# Side-chain replacements in an antibody Fv against a D-alanyl carrier protein

The target is the D-alanyl carrier protein from Tissierellia: MEEKVFEILEDICEEDLRETPDVNIFEEGFMDSLGLVRFIVEVEEQLGITLGIMELDKEVVNTPNKIIEFLNNRK

The starting Fv, numbered sequentially along each chain, is: VH: QVQLVESGGGLVKPGGSLRLSCAASGFTFSSYDMTWIRQAPGQGLEWVSYISSSSNYIYYADSVKGRFTISRDNAKNSLFLQMNSLRVEDTAVYYCARHDIFDPTDVWGQGTTVTVSS VL: DIQMTQSPSSLSASVGDRVTITCRASQSILTFLNWYQQKPGKAPKLLIYAASTLQSGVPSRFSGSGSGTDFTLTISSLQPEDFATYYCQQFGIGNQFTFGQGTRLEIK

In silico complex, binder last:
């Protein structure tokens, strides 16, 4: 799972996030609202995890590591 | 309070140019993505363009690609739409709107009218 | 490009009627769908976002449902102030914000 999440995030953000997995991708401008929509779509298609937009919080789920932790806590 | 105000509309001949402005007040403009949406006389709504808060991501409807350029100046709380090579079908009321998927606050301006006619 | 098709294009109804408007996407948009109300000479007003979440200050007679490609806006008991044009909008799929063509709701 973690490797696939990095692949999806790096494709959307166009940044090498593996070296900076605690970077805030929204504050750095690597991700925007449309990028997040695309992330939700790719996570459902590639990982089979269904996310609603109301389940995400930009102030909490804002680094690669926090995103991975959030997804790991879902079944 | 929270407000968006468009300006810069007018009458222009086909092939001409106009620049629309949108002044924001009452909120932290630099934290929000912004869009332009238009409505031709007697017609429905048509999305035109989108710009992220940092300007890192910009998208256009196919009908305006290569002719329109969206930009913003966060220091001046302003959004812009540069419209070049205008066509009669670009005749519409143009709205600026605040966009944020995480905060579903919907704020629209009052619109500014663009008329493209010989 | 994603196309959004509303049905019907217009309808006439009486105060107190239950009204249903549908919106169909040309491909799945999950729940990324908004509904707007627009009165003549005014900017649109957001009613429902994320397919079914009612915007703050919108009367509870408005409701939305659906996911994937088929969505419905329902007004349970039509009021005089509800005569307007209604638009659906897909929200961000394919880096676009496509609107349906609109549904005009008129007094009978």
């Amino acid at each position: 799972m973690e490797e696939k999440v990095f692949e999806i995030l790096e494709d959307i953000c166009e940044e090498d996030l593996r070296e900076t997995p605690d970077v805030n991708i929204f504050e750095e401008g690597f991700m925007d609202s449309l990028g997040l929509v695309r992330f939700i779509v790719e996570v459902e298609e590639q990982l089979g995890i269904t996310l609603g937009i109301m389940e995400l919080d930009k102030e909490v789920v804002n680094t690669p590591n926090k995103i991975i932790e959030f997804l790991n806590n879902r079944k | 309070q929270v407000q968006l105000v468009e300006s810069g509309g007018g009458l222009v001949k086909p092939g001409g140019s106009l620049r629309l402005s949108c002044a924001a007040s009452g909120f932290t403009f630099s934290s929000y993505d912004m869009t332009w949406i238009r409505q031709a006389p007697g017609q429905g709504l048509e999305w035109v363009s989108y710009i992220s808060s940092s300007s890192n991501y910009i998208y256009y409807a196919d009908s305006v690609k290569g002719r329109f350029t969206i930009s913003r100046d966060n220091a001046k709380n302003s959004l812009f739409l540069q419209m070049n090579s205008l066509r009669v079908e670009d005749t519409a009321v143009y709205y600026c709107a605040r966009h944020d998927i995480f905060d579903p606050t919907d704020v629209w301006g009052q619109g500014t009218t663009v008329t493209v006619s010989s | 490009d994603i196309q959004m098709t509303q049905s019907p294009s217009s309808l006439s109804a009486s105060v107190g009627d239950r009204v249903t408007i549908t919106c169909r996407a040309s491909q799945s948009i999950l729940t990324f769908l908004n509904w707007y109300q627009q009165k003549p000479g005014k900017a649109p007003k957001l009613l429902i976002y994320a397919a079914s979440t009612l915007q703050s200050g919108v009367p509870s007679r408005f409701s939305g449902s659906g996911s994937g490609t088929d969505f419905t806006l329902t007004i349970s008991s039509l009021q005089p102030e509800d005569f307007a044009t209604y638009y659906c909008q897909q929200f961000g799929i394919g880096n676009q914000f496509t609107f349906g063509q609109g549904t005009r709701l008129e007094i009978k």

All structures and changes in binding described here are computational predictions rather than experimental observations.

## The heavy chain around target D32

The first mutant, heavy Y50A, is strongly disfavored by the calculation relative to the starting design. In CDR-H2, the tyrosine donates or accepts a hydrogen bond with target D32 and rests against target L34. Alanine has neither the hydroxyl nor the ring, which may explain the result, although the mutant complex cannot be modelled reliably.

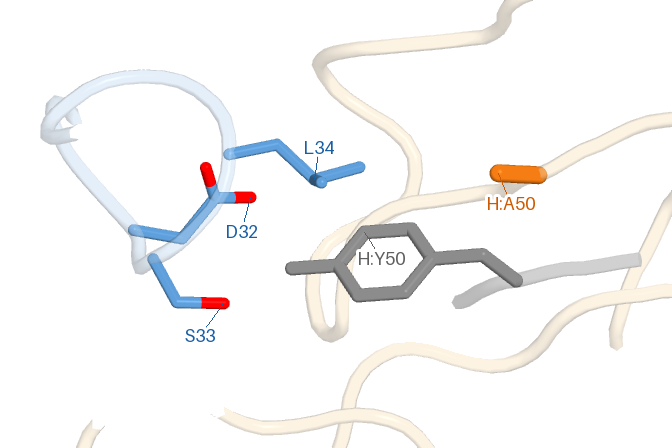
Heavy Y50A beside target D32, S33 and L34, with the old side chain gray, the new one orange and target residues blue. Only one of the repeated predictions is pictured each time, with dashes for its possible hydrogen bonds; the discussion ignores those that don't recur across predictions.

Heavy D33K, in CDR-H1, is expected to hurt greatly. The aspartate hydrogen-bonds to target S33 while lying near the similarly charged target D32. Lysine might seem a natural partner for that acid, but it cannot accept a side-chain hydrogen bond as a carboxylate does. With no dependable structure for the mutant, this explanation is tentative. The starting design remains the running best.

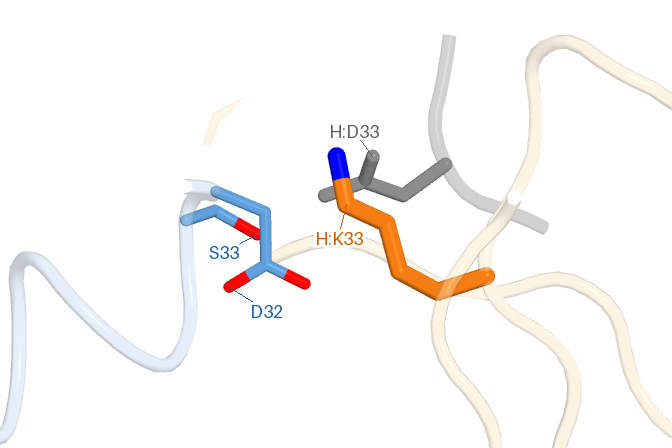
Heavy D33K with target D32 and S33.

## The CDR3 loops along the target helix

Light F97D is favored by the calculation and becomes the running best. In CDR-L3, the phenylalanine lies against target L34, whereas the aspartate makes no persistent contact. Elsewhere, heavy Y57 gains a hydrogen bond to the backbone of target C13, and heavy I101 bonds through its own backbone to target S33 and meets target L36. Any benefit may therefore be indirect, arising from how the heavy chain settles.

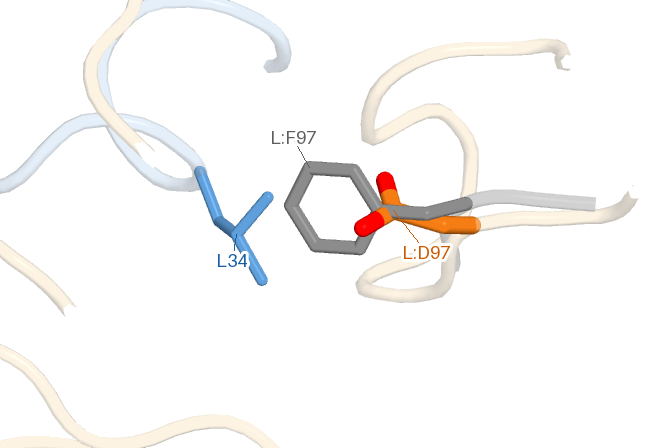
Light F97D with target L34.

Heavy H99F is expected to help, and it too is carried forward. This CDR-H3 position exchanges a backbone hydrogen bond to target S33 and contact with target L34 for packing against target S33. Heavy F102 now reaches target V61, and light Y49 and F91 both meet target I53, while light I93 loses its packing with target V37. The larger, nonpolar ring plausibly positions the surrounding loops for better hydrophobic contact.

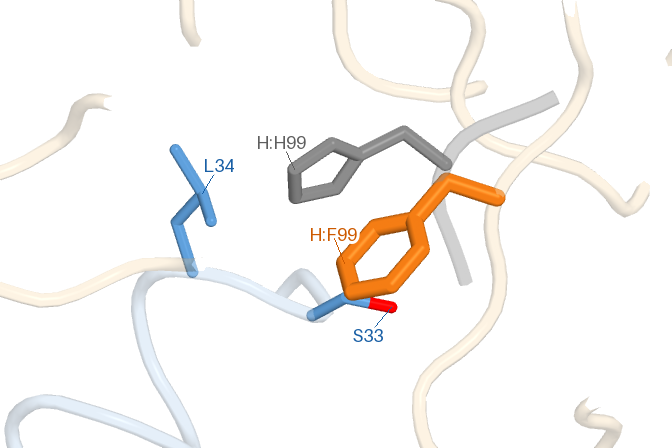
Heavy H99F beside target S33 and L34.

The calculation disfavors light G92D, which is not retained. The CDR-L3 glycine only grazes target L34 and V37, and the aspartate finds no stable partner, although light F91 gains contact with target V37. An uncompensated charge near these nonpolar side chains is a likely cost.

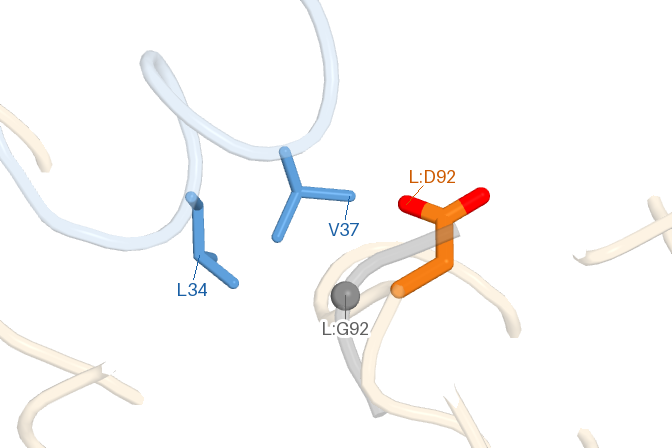
Light G92D near target L34 and V37.

## CDR-H1 and the light-chain loops

With light T53S, the prediction is essentially unchanged and the running best keeps its threonine. Either side chain at this CDR-L2 position sits against target M54, suggesting that the extra methyl group of threonine contributes little.

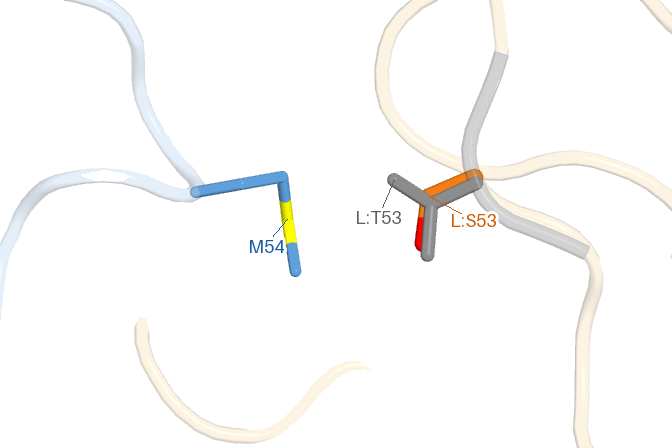
Light T53S next to target M54.

The mutant heavy D33E + light I29V + light D97F is favored, and all three replacements enter the running best. Heavy E33 preserves the hydrogen bonds to the side chain and backbone of target S33 and adds packing against that residue, while remaining near the negative charge of target D32. Light V29, like the isoleucine before it, has no lasting contact with the target. Light F97 restores the original packing with target L34, and heavy Y50 ceases to pack against target D32.

The longer reach of glutamate may improve the fit, but no replacement can be credited individually. Since removing light F97 is favored earlier, the value of restoring it remains uncertain.

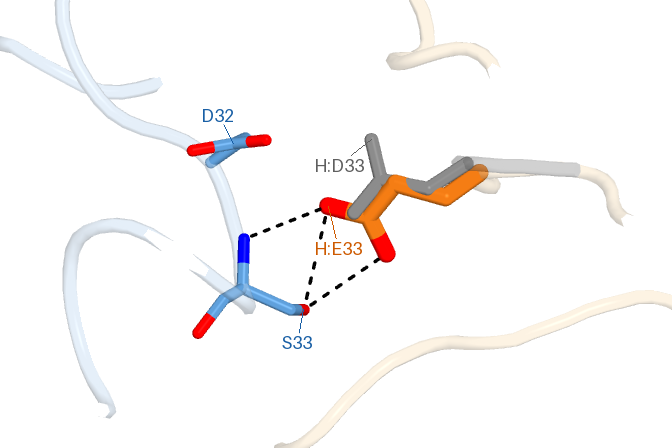
Heavy D33E with target D32 and S33.

Light G92M is expected neither to help nor to hurt, and is not adopted. Where glycine skims target L34 and V37, methionine lies against target V37 and V41. Light F91 also gains target V37, but light L30 loses target V41. The site apparently accommodates a long nonpolar side chain, perhaps by trading one contact for another.

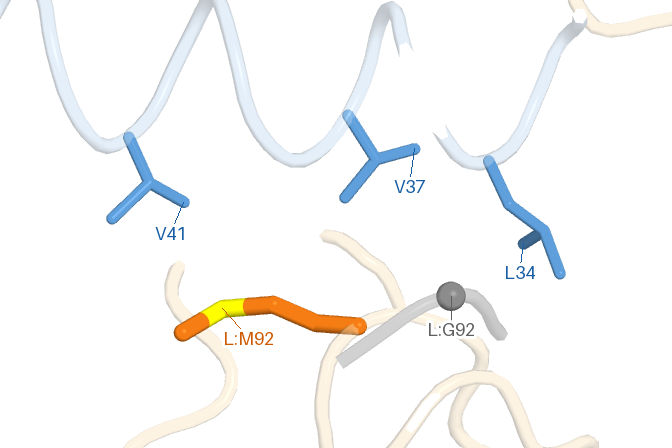
Light G92M among target L34, V37 and V41.

The calculation is likewise indifferent to light I93L, so isoleucine stays. Both isomers make only glancing contact with target V37 and V41, consistent with a peripheral position where branching matters little. A new hydrogen bond from heavy Y57 to the backbone of target I12 brings no evident advantage.

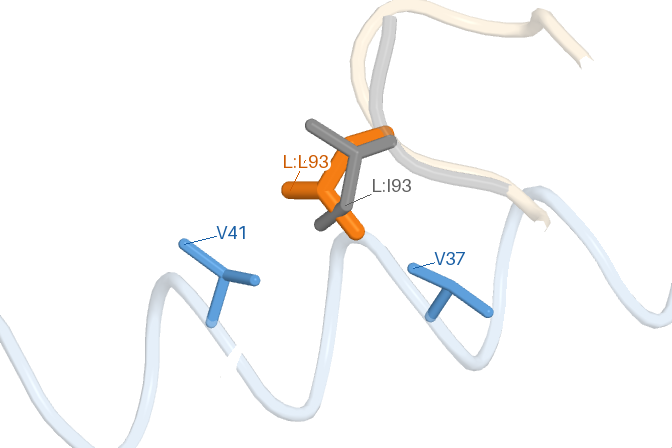
Light I93L near target V37 and V41.

## CDR-H3 and its neighboring loops

Heavy F99T is strongly disfavored. The phenylalanine packs against target S33, whereas threonine has no sustained contact. Heavy I101 also loses target L36, and light Y49 and F91 lose target I53. These light-chain contacts appear when phenylalanine replaces histidine and disappear when it is removed, supporting the inference that this ring organizes the interface beyond its own site.

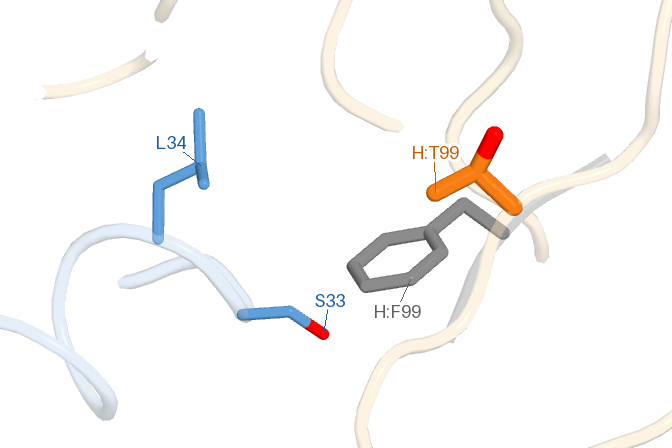
Heavy F99T beside target S33 and L34.

Together, heavy Y50H + heavy I101L + light L30I are expected to hurt. Heavy H50 lacks the tyrosine's hydrogen bond to target D32 and scarcely reaches target L34. Heavy L101 retains the interactions with target S33, L36 and I53, and light I30 still meets target V41. Heavy Y59 gains packing and a hydrogen bond with target D32, and heavy Y57 gains target M31, without rescuing the mutant. The losses point to heavy position 50, although its effect is not isolated here.

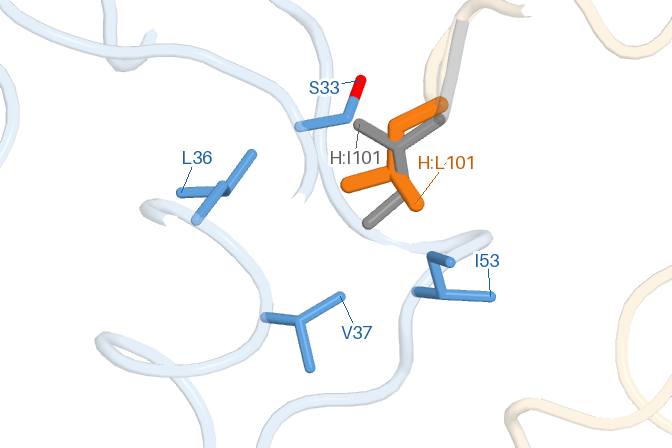
Heavy I101L with target S33, L36, V37 and I53.

Light N95D makes no appreciable difference to the prediction and is not carried forward. Amide and acid alike only brush target L34. This CDR-L3 position seems to tolerate a negative charge, possibly because the side chain can remain solvated.

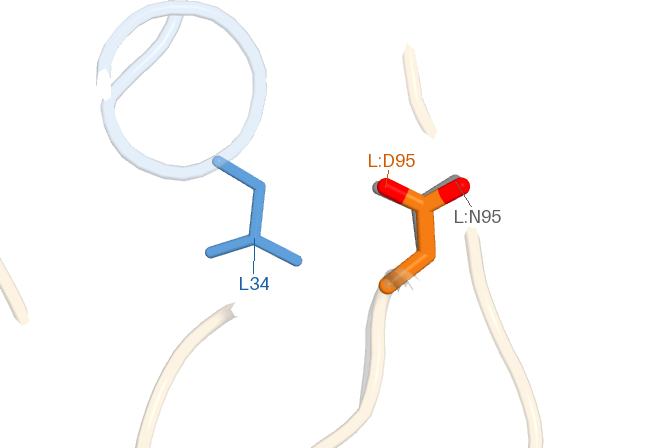
Light N95D near target L34.

The calculation strongly disfavors heavy N56G + heavy I101V + light G92A. Heavy G56 gives up the asparagine's hydrogen bond to the backbone of target G29. Heavy V101 keeps target S33 and I53 but contacts target V37 in place of L36, and light A92 only skirts target V37 and V41.

Packing is also lost between heavy Y57 and target D32, heavy F99 and target S33, and heavy F102 and target F26. In return, heavy E33 packs against target D32 and bonds to the backbone of target L34, while heavy Y57 bonds to that of target I12. Shortening both heavy-chain residues may unsettle the nearby aromatics, but the individual effects cannot be separated.

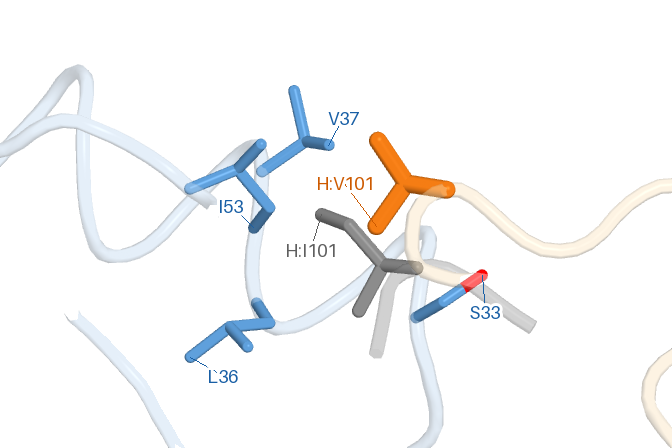
Heavy I101V with target S33, L36, V37 and I53.

Heavy N56Y + heavy D100G + light I93K is expected to hurt substantially. Heavy Y56 trades the hydrogen bond to the backbone of target G29 for one to target E15, and lies against target G29 and F30. Light K93 forms a salt bridge with target E45. Heavy E33 and Y50 gain packing with target D32, and heavy Y57 bonds to the backbone of target I12.

Against these gains, heavy F102 loses target F26, L56 and V61. Heavy position 100 hardly touches target S33 in either form, but glycine could loosen CDR-H3. Whichever replacement is responsible, the added contacts apparently cannot make up for the lost hydrophobic packing.

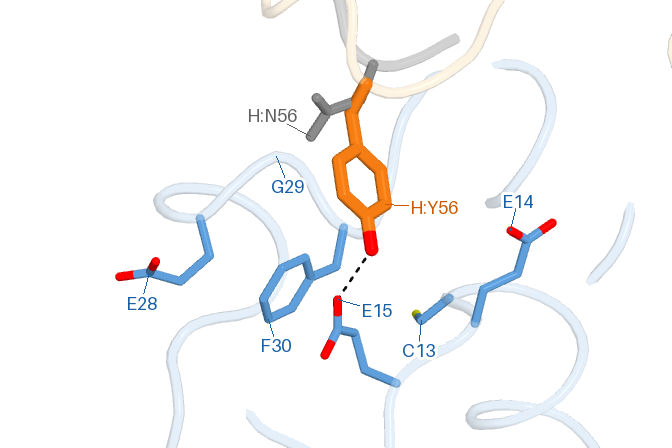
Heavy N56Y with target residues including E15, G29 and F30.

## CDR-H2 and the light-chain surface

The combination heavy Y50W + heavy S54L + light N95M is disfavored. Heavy W50 covers target D32 and L34 but lacks the tyrosine's hydrogen bond. Heavy L54 merely grazes target E27, E28 and G29, while light M95 gains packing with target L34 and R38. Heavy S52 loses target D32, heavy Y57 its packing with target F30, and light Y49 target I53. Aromatic bulk may be an inadequate substitute for the hydroxyl, though the other replacements could contribute.

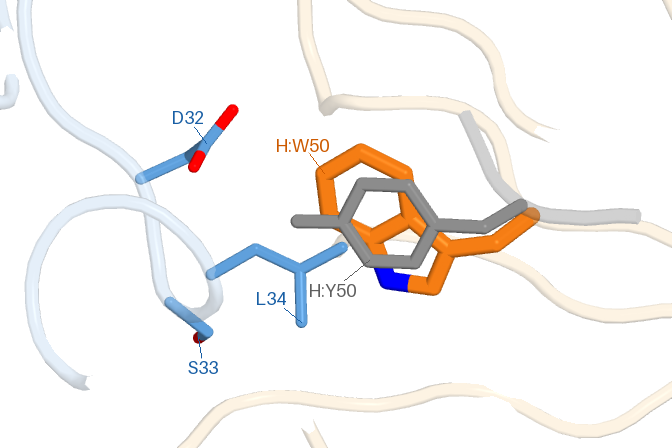
Heavy Y50W beside target D32, S33 and L34.

On its own, heavy Y50T is expected to hurt severely. Threonine makes no hydrogen bond to target D32 and only faintly contacts target L34. Heavy F102 also loses target L56 and V61, and light Y49 loses target I53, although heavy Y57 bonds to the backbone of target I12 and light F91 gains target V37. Taken with alanine, histidine and tryptophan, this suggests that the site needs a hydroxyl held at the far end of a ring.

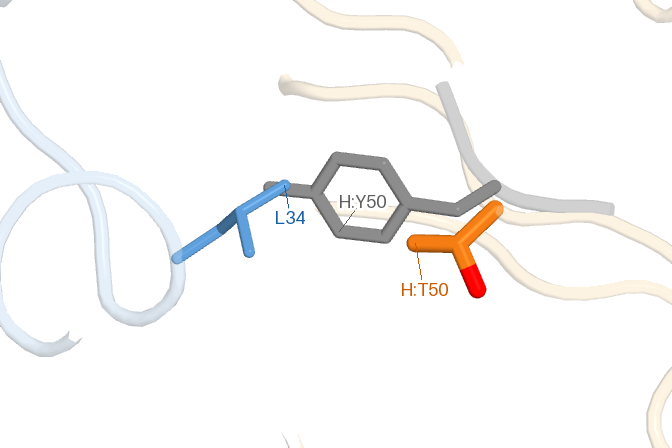
Heavy Y50T near target L34, with the old binder superimposed on the new pose.

The calculation disfavors heavy Y57G + light Y49R + light T53P. Heavy G57 forfeits the hydrogen bond to the backbone of target F30 and the packing with target F30 and D32. In the framework, light R49 only brushes target I53 and M54, against which the tyrosine rests. Light P53 gains packing with target M54, as does light N95 with target L34, and heavy E33 no longer lies close to target D32. Losing both aromatic rings probably outweighs these changes.

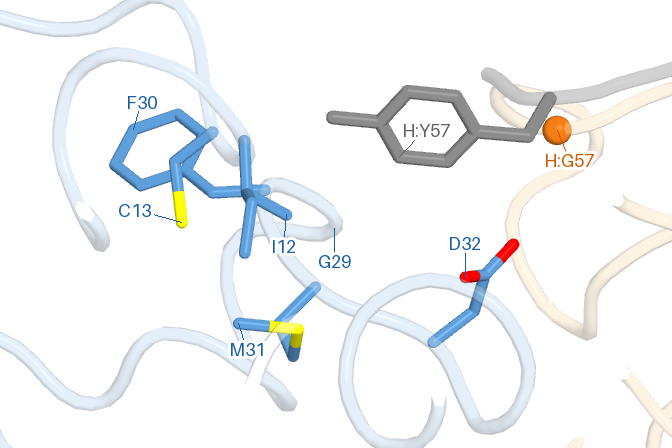
Heavy Y57G with target residues including F30, M31 and D32.

Light G92D, now made in the running best that carries heavy E33, light V29 and light F97, is again expected to hurt. This time the aspartate packs against target V37, which glycine only skims. Since methionine is tolerated in the same background, the cost more likely comes from charge than from size.

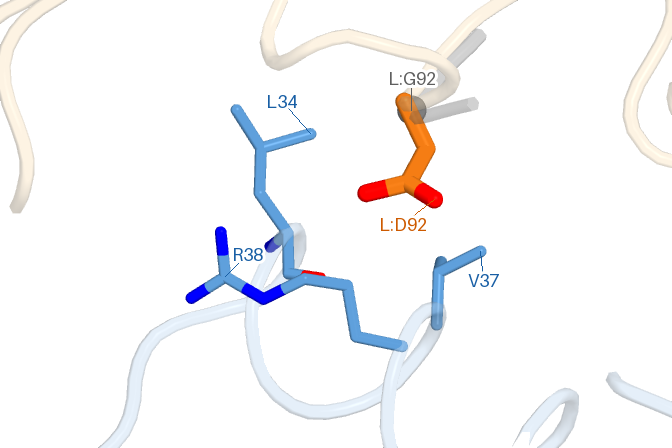
Light G92D with target L34, V37 and R38.

## The whole interface

The overall best design carries heavy D33E + heavy H99F + light I29V, with light position 97 back at its original phenylalanine. It is strongly favored over the starting design, and its interface is predicted with confidence.

Its sequence is: VH: QVQLVESGGGLVKPGGSLRLSCAASGFTFSSYEMTWIRQAPGQGLEWVSYISSSSNYIYYADSVKGRFTISRDNAKNSLFLQMNSLRVEDTAVYYCARFDIFDPTDVWGQGTTVTVSS VL: DIQMTQSPSSLSASVGDRVTITCRASQSVLTFLNWYQQKPGKAPKLLIYAASTLQSGVPSRFSGSGSGTDFTLTISSLQPEDFATYYCQQFGIGNQFTFGQGTRLEIK

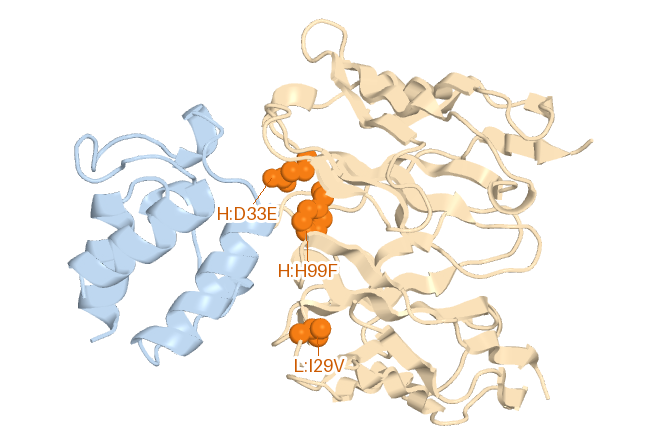
The final complex, with the target pale blue, the binder pale orange and side chains that differ from the start as orange spheres.

Around target D32, S33 and L34, the predictions favor well-placed hydrogen bonds flanked by aromatic rings. The clearest preferences are tyrosine at heavy 50 and phenylalanine at heavy 99. At heavy 33 they favor an acid that bonds to target S33, despite the nearby negative charge, with glutamate supported only as part of a combination. Heavy N56 and Y57 bond to the backbone of target G29 and F30, and the combined mutants that replace either are disfavored.

The rest of the modelled interface calls for nonpolar and aromatic side chains. Heavy I101 spans target S33, L36 and I53, and heavy F102 sits among target F26, L36, L56 and V61. Light F32, Y49 and F91 converge on target I53, light L30 covers target V41, and heavy Y59 and light F97 meet target L34.

The predictions argue against replacing heavy Y50, shrinking heavy F99, reversing the charge at heavy 33 or placing aspartate at light 92, while conservative replacements at light 53, 93 and 95 change little. Overall, they favor preserving the aromatic packing of CDR-H3 over adding contacts at the rim.